Client: A tryptophan stands out among the helices of my target site, with two tyrosines nearby. The protein is a bacterial GreA/GreB N-terminal domain-containing protein.

Target: MREIQTKAQKLRDLKKRLKELEEVKLKEALAKYGQAYQESTSNWNENAAWELADEEVSVLRAMITGIKTEIKNLKHPPSPAPTNDPPSGENSK

Starting minibinder: NEIKESLLSNLERYESQLNDVIENNPNIDARELRILLEIYQILSDAVQDYIEDDDDDDEDDEESALEFINEVMPIFENFLSPVIEKAQ

A model of the two together, with the target as the first chain:
Amino acid sequence: MREIQTKAQKLRDLKKRLKELEEVKLKEALAKYGQAYQESTSNWNENAAWELADEEVSVLRAMITGIKTEIKNLKHPPSPAPTNDPPSGENSK
Amino acid sequence: NEIKESLLSNLERYESQLNDVIENNPNIDARELRILLEIYQILSDAVQDYIEDDDDDDEDDEESALEFINEVMPIFENFLSPVIEKAQ
Repeated sequence: MREIQTKAQKLRDLKKRLKELEEVKLKEALAKYGQAYQESTSNWNENAAWELADEEVSVLRAMITGIKTEIKNLKHPPSPAPTNDPPSGENSK
Repeated sequence: NEIKESLLSNLERYESQLNDVIENNPNIDARELRILLEIYQILSDAVQDYIEDDDDDDEDDEESALEFINEVMPIFENFLSPVIEKAQ
């Protein structure tokens, strides 16, 4: 069954997912950073826990950035004006 | 708003401290620097969102965003302090 999703409902779902990613998952991943950093004094680049935490934070940041961009686009939808310039012209590379 | 101004002042201070570390410690471990820059960016993005959320008067979102910022700031400072100490 397909669900009909309004702009307002989509914004609410995106904000809910953003809050979960930031307040639960990213915070937890940053805590893993801190723990791995404290355990790995001079040799922490060989620390598997650090590598896992770093990858997790990188993935979460990418997801968060994408959701923030999507929210911003919904609030300020781009309005591509139809261009009346010749289609073989300079704007249709 | 005093809270927004305080957050911006902290970010400016953090940026200045990061610049000092980079300039005074050219042999800084690339992974230490990566962590510092990554957490700084997370914090900067969160503060920017908190400040720019003027088109959303939802006060629950505003309170939640501020709580996140206040939880990440100490994490950043805990990473920054040892690096500054090494750069001396």

Consultant: The binder's second and third helices meet the target's Trp50, Tyr33, Tyr37, Leu26 and Leu30, amid many charged residues. None of these binders has been made or assayed; all structures and binding effects are computed.

Client: Binder Phe68 rests against target Glu22 and Leu26. Can I order phenylalanine 68 to tryptophan without worrying about losing binding?

Consultant: Yes, predicted binding improves, making this the current lead. The larger ring keeps both contacts and adds target Glu23 and Lys27, probably covering more of that helix.

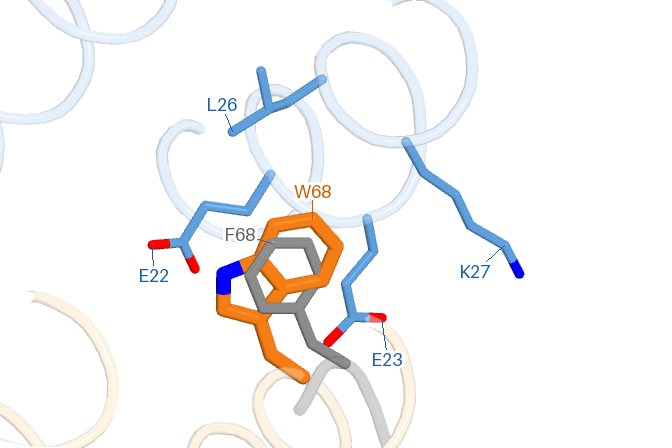
Phenylalanine 68 to tryptophan beside target Glu22, Glu23, Leu26 and Lys27, with the old side chain gray, the new orange and target residues blue. Here and below, any dashes link polar atoms that lie close in one sampled model; a bond that most other predictions lack is treated as absent in the text.

Client: Binder Phe79 lies on target Tyr33 and Gly34. Does phenylalanine 79 to asparagine compromise recognition?

Consultant: No, modelled recognition is essentially unaffected, and the lead stays. Asparagine makes no lasting contact, so the ring may contribute little.

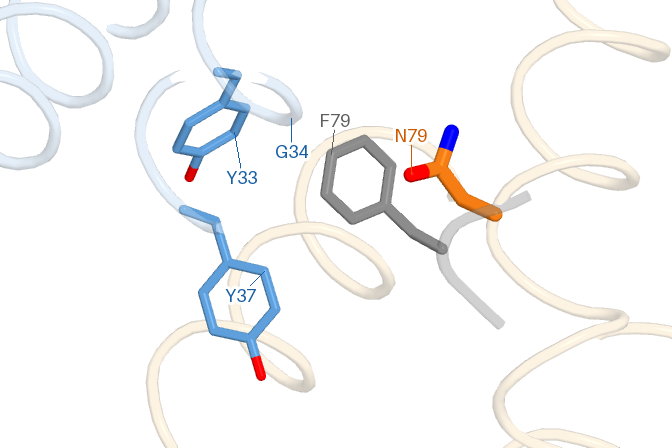
Phenylalanine 79 to asparagine near target Tyr33, Gly34 and Tyr37.

Client: Binder Asp58, in a loop, pairs with target Lys15. I'd be obliged if you could tell me whether aspartate 58 to proline improves affinity.

Consultant: No, predicted affinity is steady, so we keep aspartate. Proline loses the salt bridge, but binder Asp60 picks up Lys15, perhaps compensating.

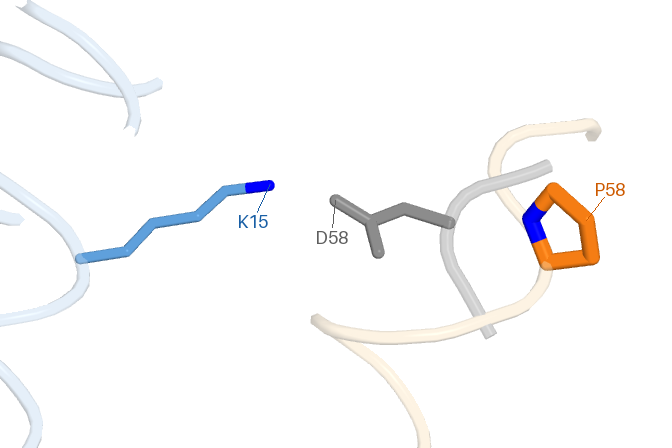
Aspartate 58 to proline near target Lys15.

Client: This candidate combines alanine 30 to aspartate, isoleucine 35 to valine, isoleucine 42 to valine and tryptophan 68 to phenylalanine. Binder Ala30 has no stable partner; Ile35 touches target Tyr33, Ile42 touches Leu26, Leu30 and Arg61, and Trp68 has its four contacts. Is affinity intact?

Consultant: No, computed affinity drops sharply. Binder Asp30 finds no partner and Val35 adds target Trp50, but Val42 loses Leu30 and Phe68 loses Glu23 and Lys27. Thinner packing plausibly hurts, though no single replacement can be blamed.

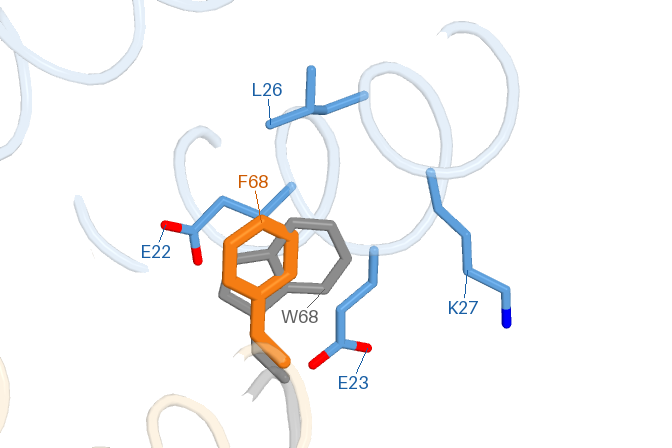
Tryptophan 68 to phenylalanine beside target Glu22, Glu23, Leu26 and Lys27.

Client: Binder Glu32 hydrogen-bonds to target Tyr37. Take glutamate 32 to aspartate, isoleucine 35 to valine, tryptophan 68 to phenylalanine and phenylalanine 79 to glutamine, the latter three from the contacts described. Harmful or helpful?

Consultant: Harmful, the predictions suggest. Binder Asp32 loses the hydrogen bond, Gln79 only grazes the target, and Val35 and Phe68 behave as before. Giving up the tryptophan may account for part of the drop.

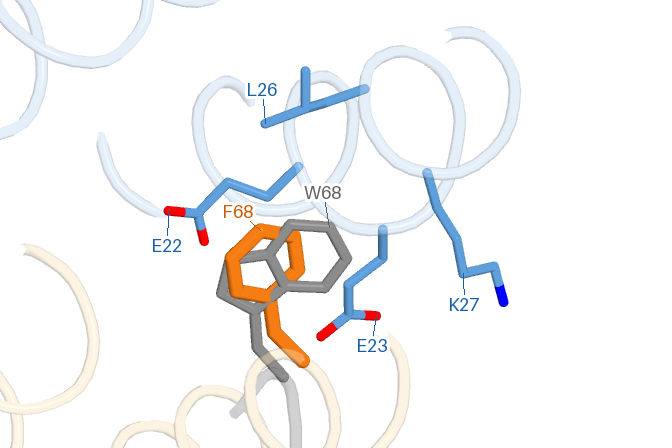
Tryptophan 68 to phenylalanine, within this combination, near target Glu22, Glu23, Leu26 and Lys27.

Client: Can I safely order phenylalanine 79 to glutamine alone, changing the ring on target Tyr33 and Gly34?

Consultant: Yes, binding should hold steady, though the lead stands. Glutamine just brushes target Tyr37, again suggesting the ring is dispensable.

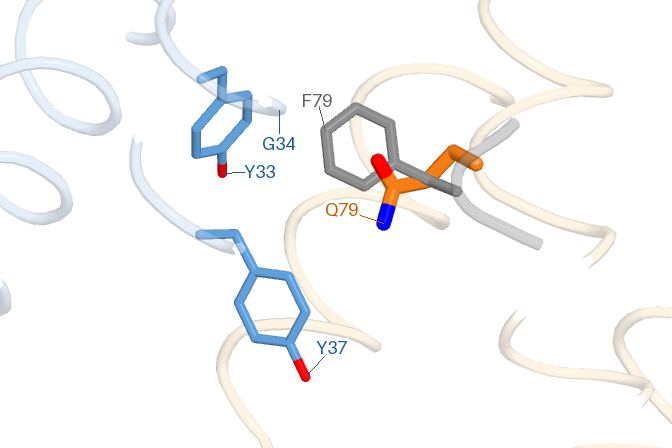
Phenylalanine 79 to glutamine near target Tyr33, Gly34 and Tyr37.

Client: Binder Lys86 hydrogen-bonds to target Tyr37. Does lysine 86 to arginine compromise recognition?

Consultant: No, predicted recognition is about the same, and lysine stays. Arginine scarcely reaches Tyr37, so that bond probably matters little.

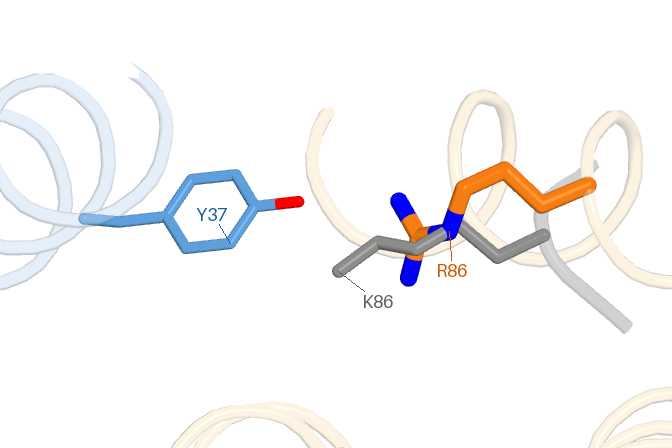
Lysine 86 to arginine near target Tyr37.

Client: Binder Glu71 skims target Glu23 and Lys27. Could you tell me whether glutamate 71 to tyrosine improves affinity?

Consultant: No, expected affinity drops. Tyrosine leans on Lys27 but removes a negative charge beside that lysine, which may be the greater cost.

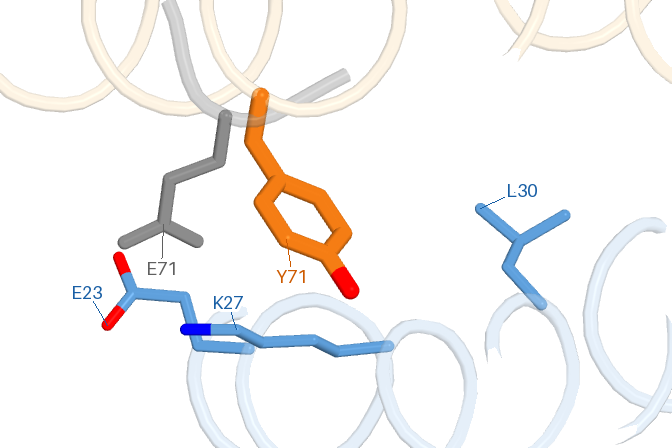
Glutamate 71 to tyrosine near target Glu23, Lys27 and Leu30.

Client: Binder Ile35 sits against target Tyr33. Does isoleucine 35 to arginine leave affinity intact?

Consultant: No, modelled affinity falls. Arginine touches both Tyr33 and Trp50, but binder Arg34 loses Trp50 and Glu38 loses its salt bridge with target Arg61. A charge may fit poorly among these rings.

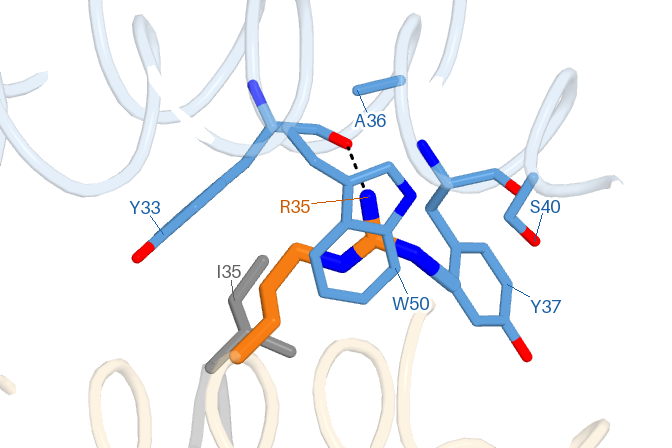
Isoleucine 35 to arginine amid target Tyr33, Tyr37 and Trp50.

Client: Binder Glu38 touches target Val57, hydrogen-bonds to Ser58, pairs with Arg61 and lies near Asp54. Is glutamate 38 to threonine harmful or helpful?

Consultant: Helpful, by prediction, and it becomes the current lead. Threonine trades all those contacts for one with target Tyr33. Relieving the repulsion with Asp54 may outweigh the lost bonds.

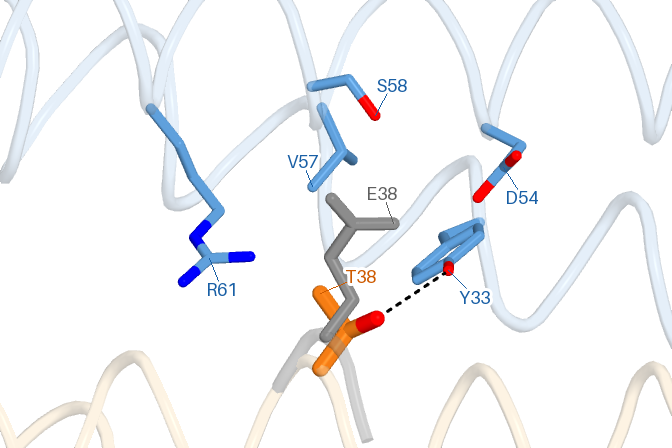
Glutamate 38 to threonine among target Tyr33, Asp54, Val57, Ser58 and Arg61.

Client: In this lead, binder Lys86 has no lasting target contact. Can I order lysine 86 to arginine without losing binding?

Consultant: Yes, binding should be much the same. Arginine finds no partner either, so the lead is unchanged.

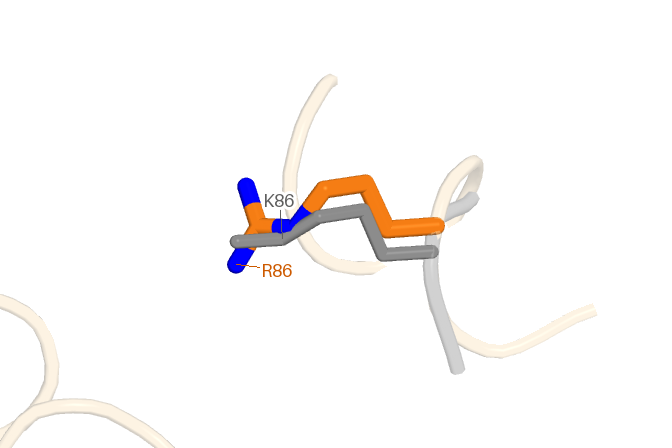
Lysine 86 to arginine, with no target residue close enough to draw.

Client: Binder Ile35 now touches target Tyr33 and Tyr37, Gln41 touches Arg61, and Asp53 and Val83 lack stable partners. Do isoleucine 35 to methionine, glutamine 41 to glutamate, aspartate 53 to tryptophan and valine 83 to alanine together compromise recognition?

Consultant: No, computed recognition improves, and all four enter the current lead. Binder Met35 adds target Trp50, Glu41 forms a salt bridge with Arg61, Trp53 settles on Ile71 and Lys75, and Ala83 remains uninvolved. Added packing and charge pairing could both help, but their shares are unknown.

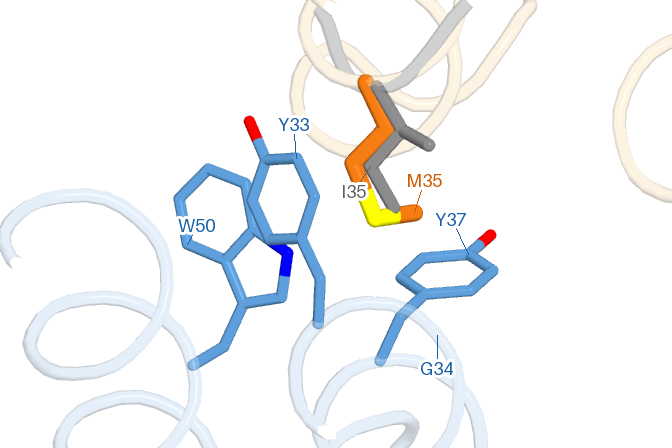
Isoleucine 35 to methionine amid target Tyr33, Tyr37 and Trp50.

Client: Binder Met35 spans target Tyr33, Tyr37 and Trp50. Would you tell me whether methionine 35 to valine improves affinity?

Consultant: No, predicted affinity declines. Valine keeps the tyrosines but misses Trp50, and binder Asp29 and Arg31 lose Tyr37. It is probably too short to fill this space.

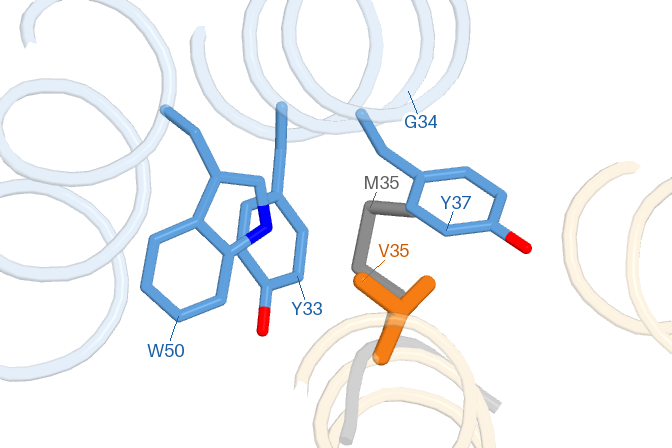
Methionine 35 to valine amid target Tyr33, Tyr37 and Trp50.

Client: Binder Ile39 nestles against target Leu30. Does isoleucine 39 to phenylalanine leave affinity intact?

Consultant: No, expected affinity drops. The ring keeps Leu30 and adds Tyr33, while binder Asp29 loses target Tyr37. Crowding is possible, but the contacts give no clear explanation.

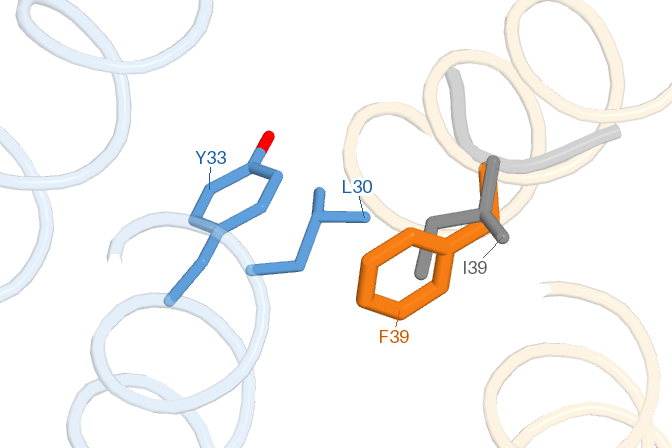
Isoleucine 39 to phenylalanine beside target Leu30 and Tyr33.

Client: Binder Asp61 forms salt bridges with target Lys15 and Lys75. Is aspartate 61 to glutamate harmful or helpful?

Consultant: Neither, as modelled, so aspartate stays. Glutamate pairs only with Lys15, which appears to suffice.

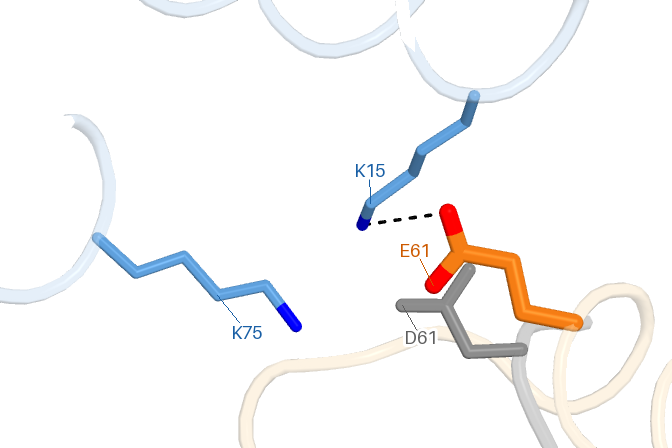
Aspartate 61 to glutamate near target Lys15 and Lys75.

Client: Binder Ala65 has no consistent target contact. Can I order alanine 65 to lysine without worry?

Consultant: Yes, binding should hold steady. Lysine doesn't engage the target either, and the lead remains.

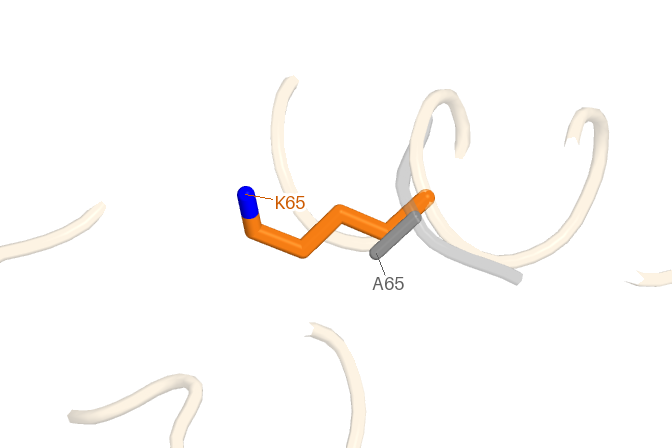
Alanine 65 to lysine, with no target residue within drawing range.

Client: Back at binder Met35, between target Tyr33, Tyr37 and Trp50, does methionine 35 to tryptophan compromise recognition?

Consultant: Yes, predicted recognition suffers badly. Tryptophan keeps Tyr33 and gains Leu30 but abandons Tyr37 and Trp50, while binder Asp29 and Arg31 also lose Tyr37. The rigid ring is likely too bulky for methionine's place.

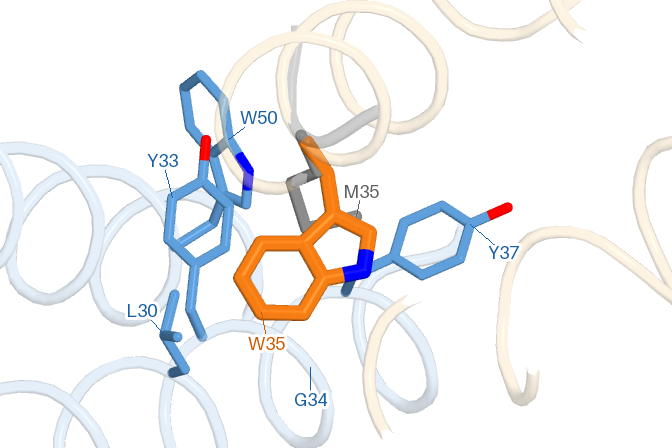
Methionine 35 to tryptophan near target Leu30, Tyr33, Tyr37 and Trp50.

Client: Which design comes out best?

Consultant: The one carrying Met35, Thr38, Glu41, Trp53, Trp68 and Ala83. It is predicted to bind far better than the start, with a confidently modelled interface.

Final design: NEIKESLLSNLERYESQLNDVIENNPNIDARELRMLLTIYEILSDAVQDYIEWDDDDDEDDEESALEWINEVMPIFENFLSPAIEKAQ

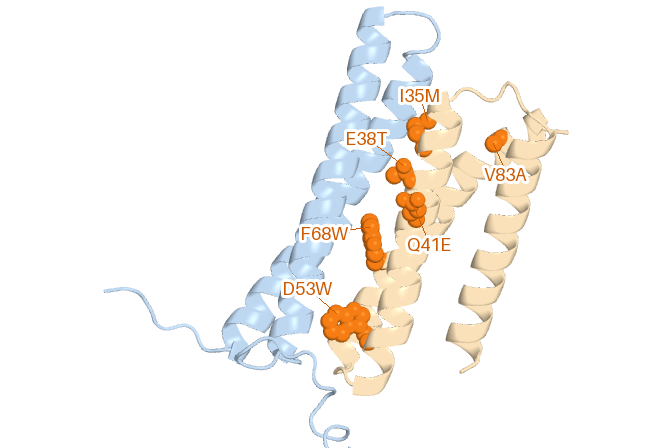
The final complex, with the target pale blue, the binder pale orange and changed side chains as orange spheres.

Client: What does this target want from a binder?

Consultant: The predictions favor tryptophan at binder position 68, across target Glu22, Glu23, Leu26 and Lys27; flexible, nonpolar methionine at 35, among Tyr33, Tyr37 and Trp50; and small, neutral threonine at 38. Binder Ile39 and Ile42 cover the target's leucines, while acids at 41, 49, 61 and 71 meet Arg61, Lys68, Lys15 and Lys27. Glu41 and Trp53 belong to the favored design, though neither is assessed alone.

Binder positions 58, 65, 79 and 86 tolerate the replacements examined. The predictions argue against valine, arginine or tryptophan at 35, phenylalanine at 39, tyrosine at 71, and an acid at 38 beside target Asp54.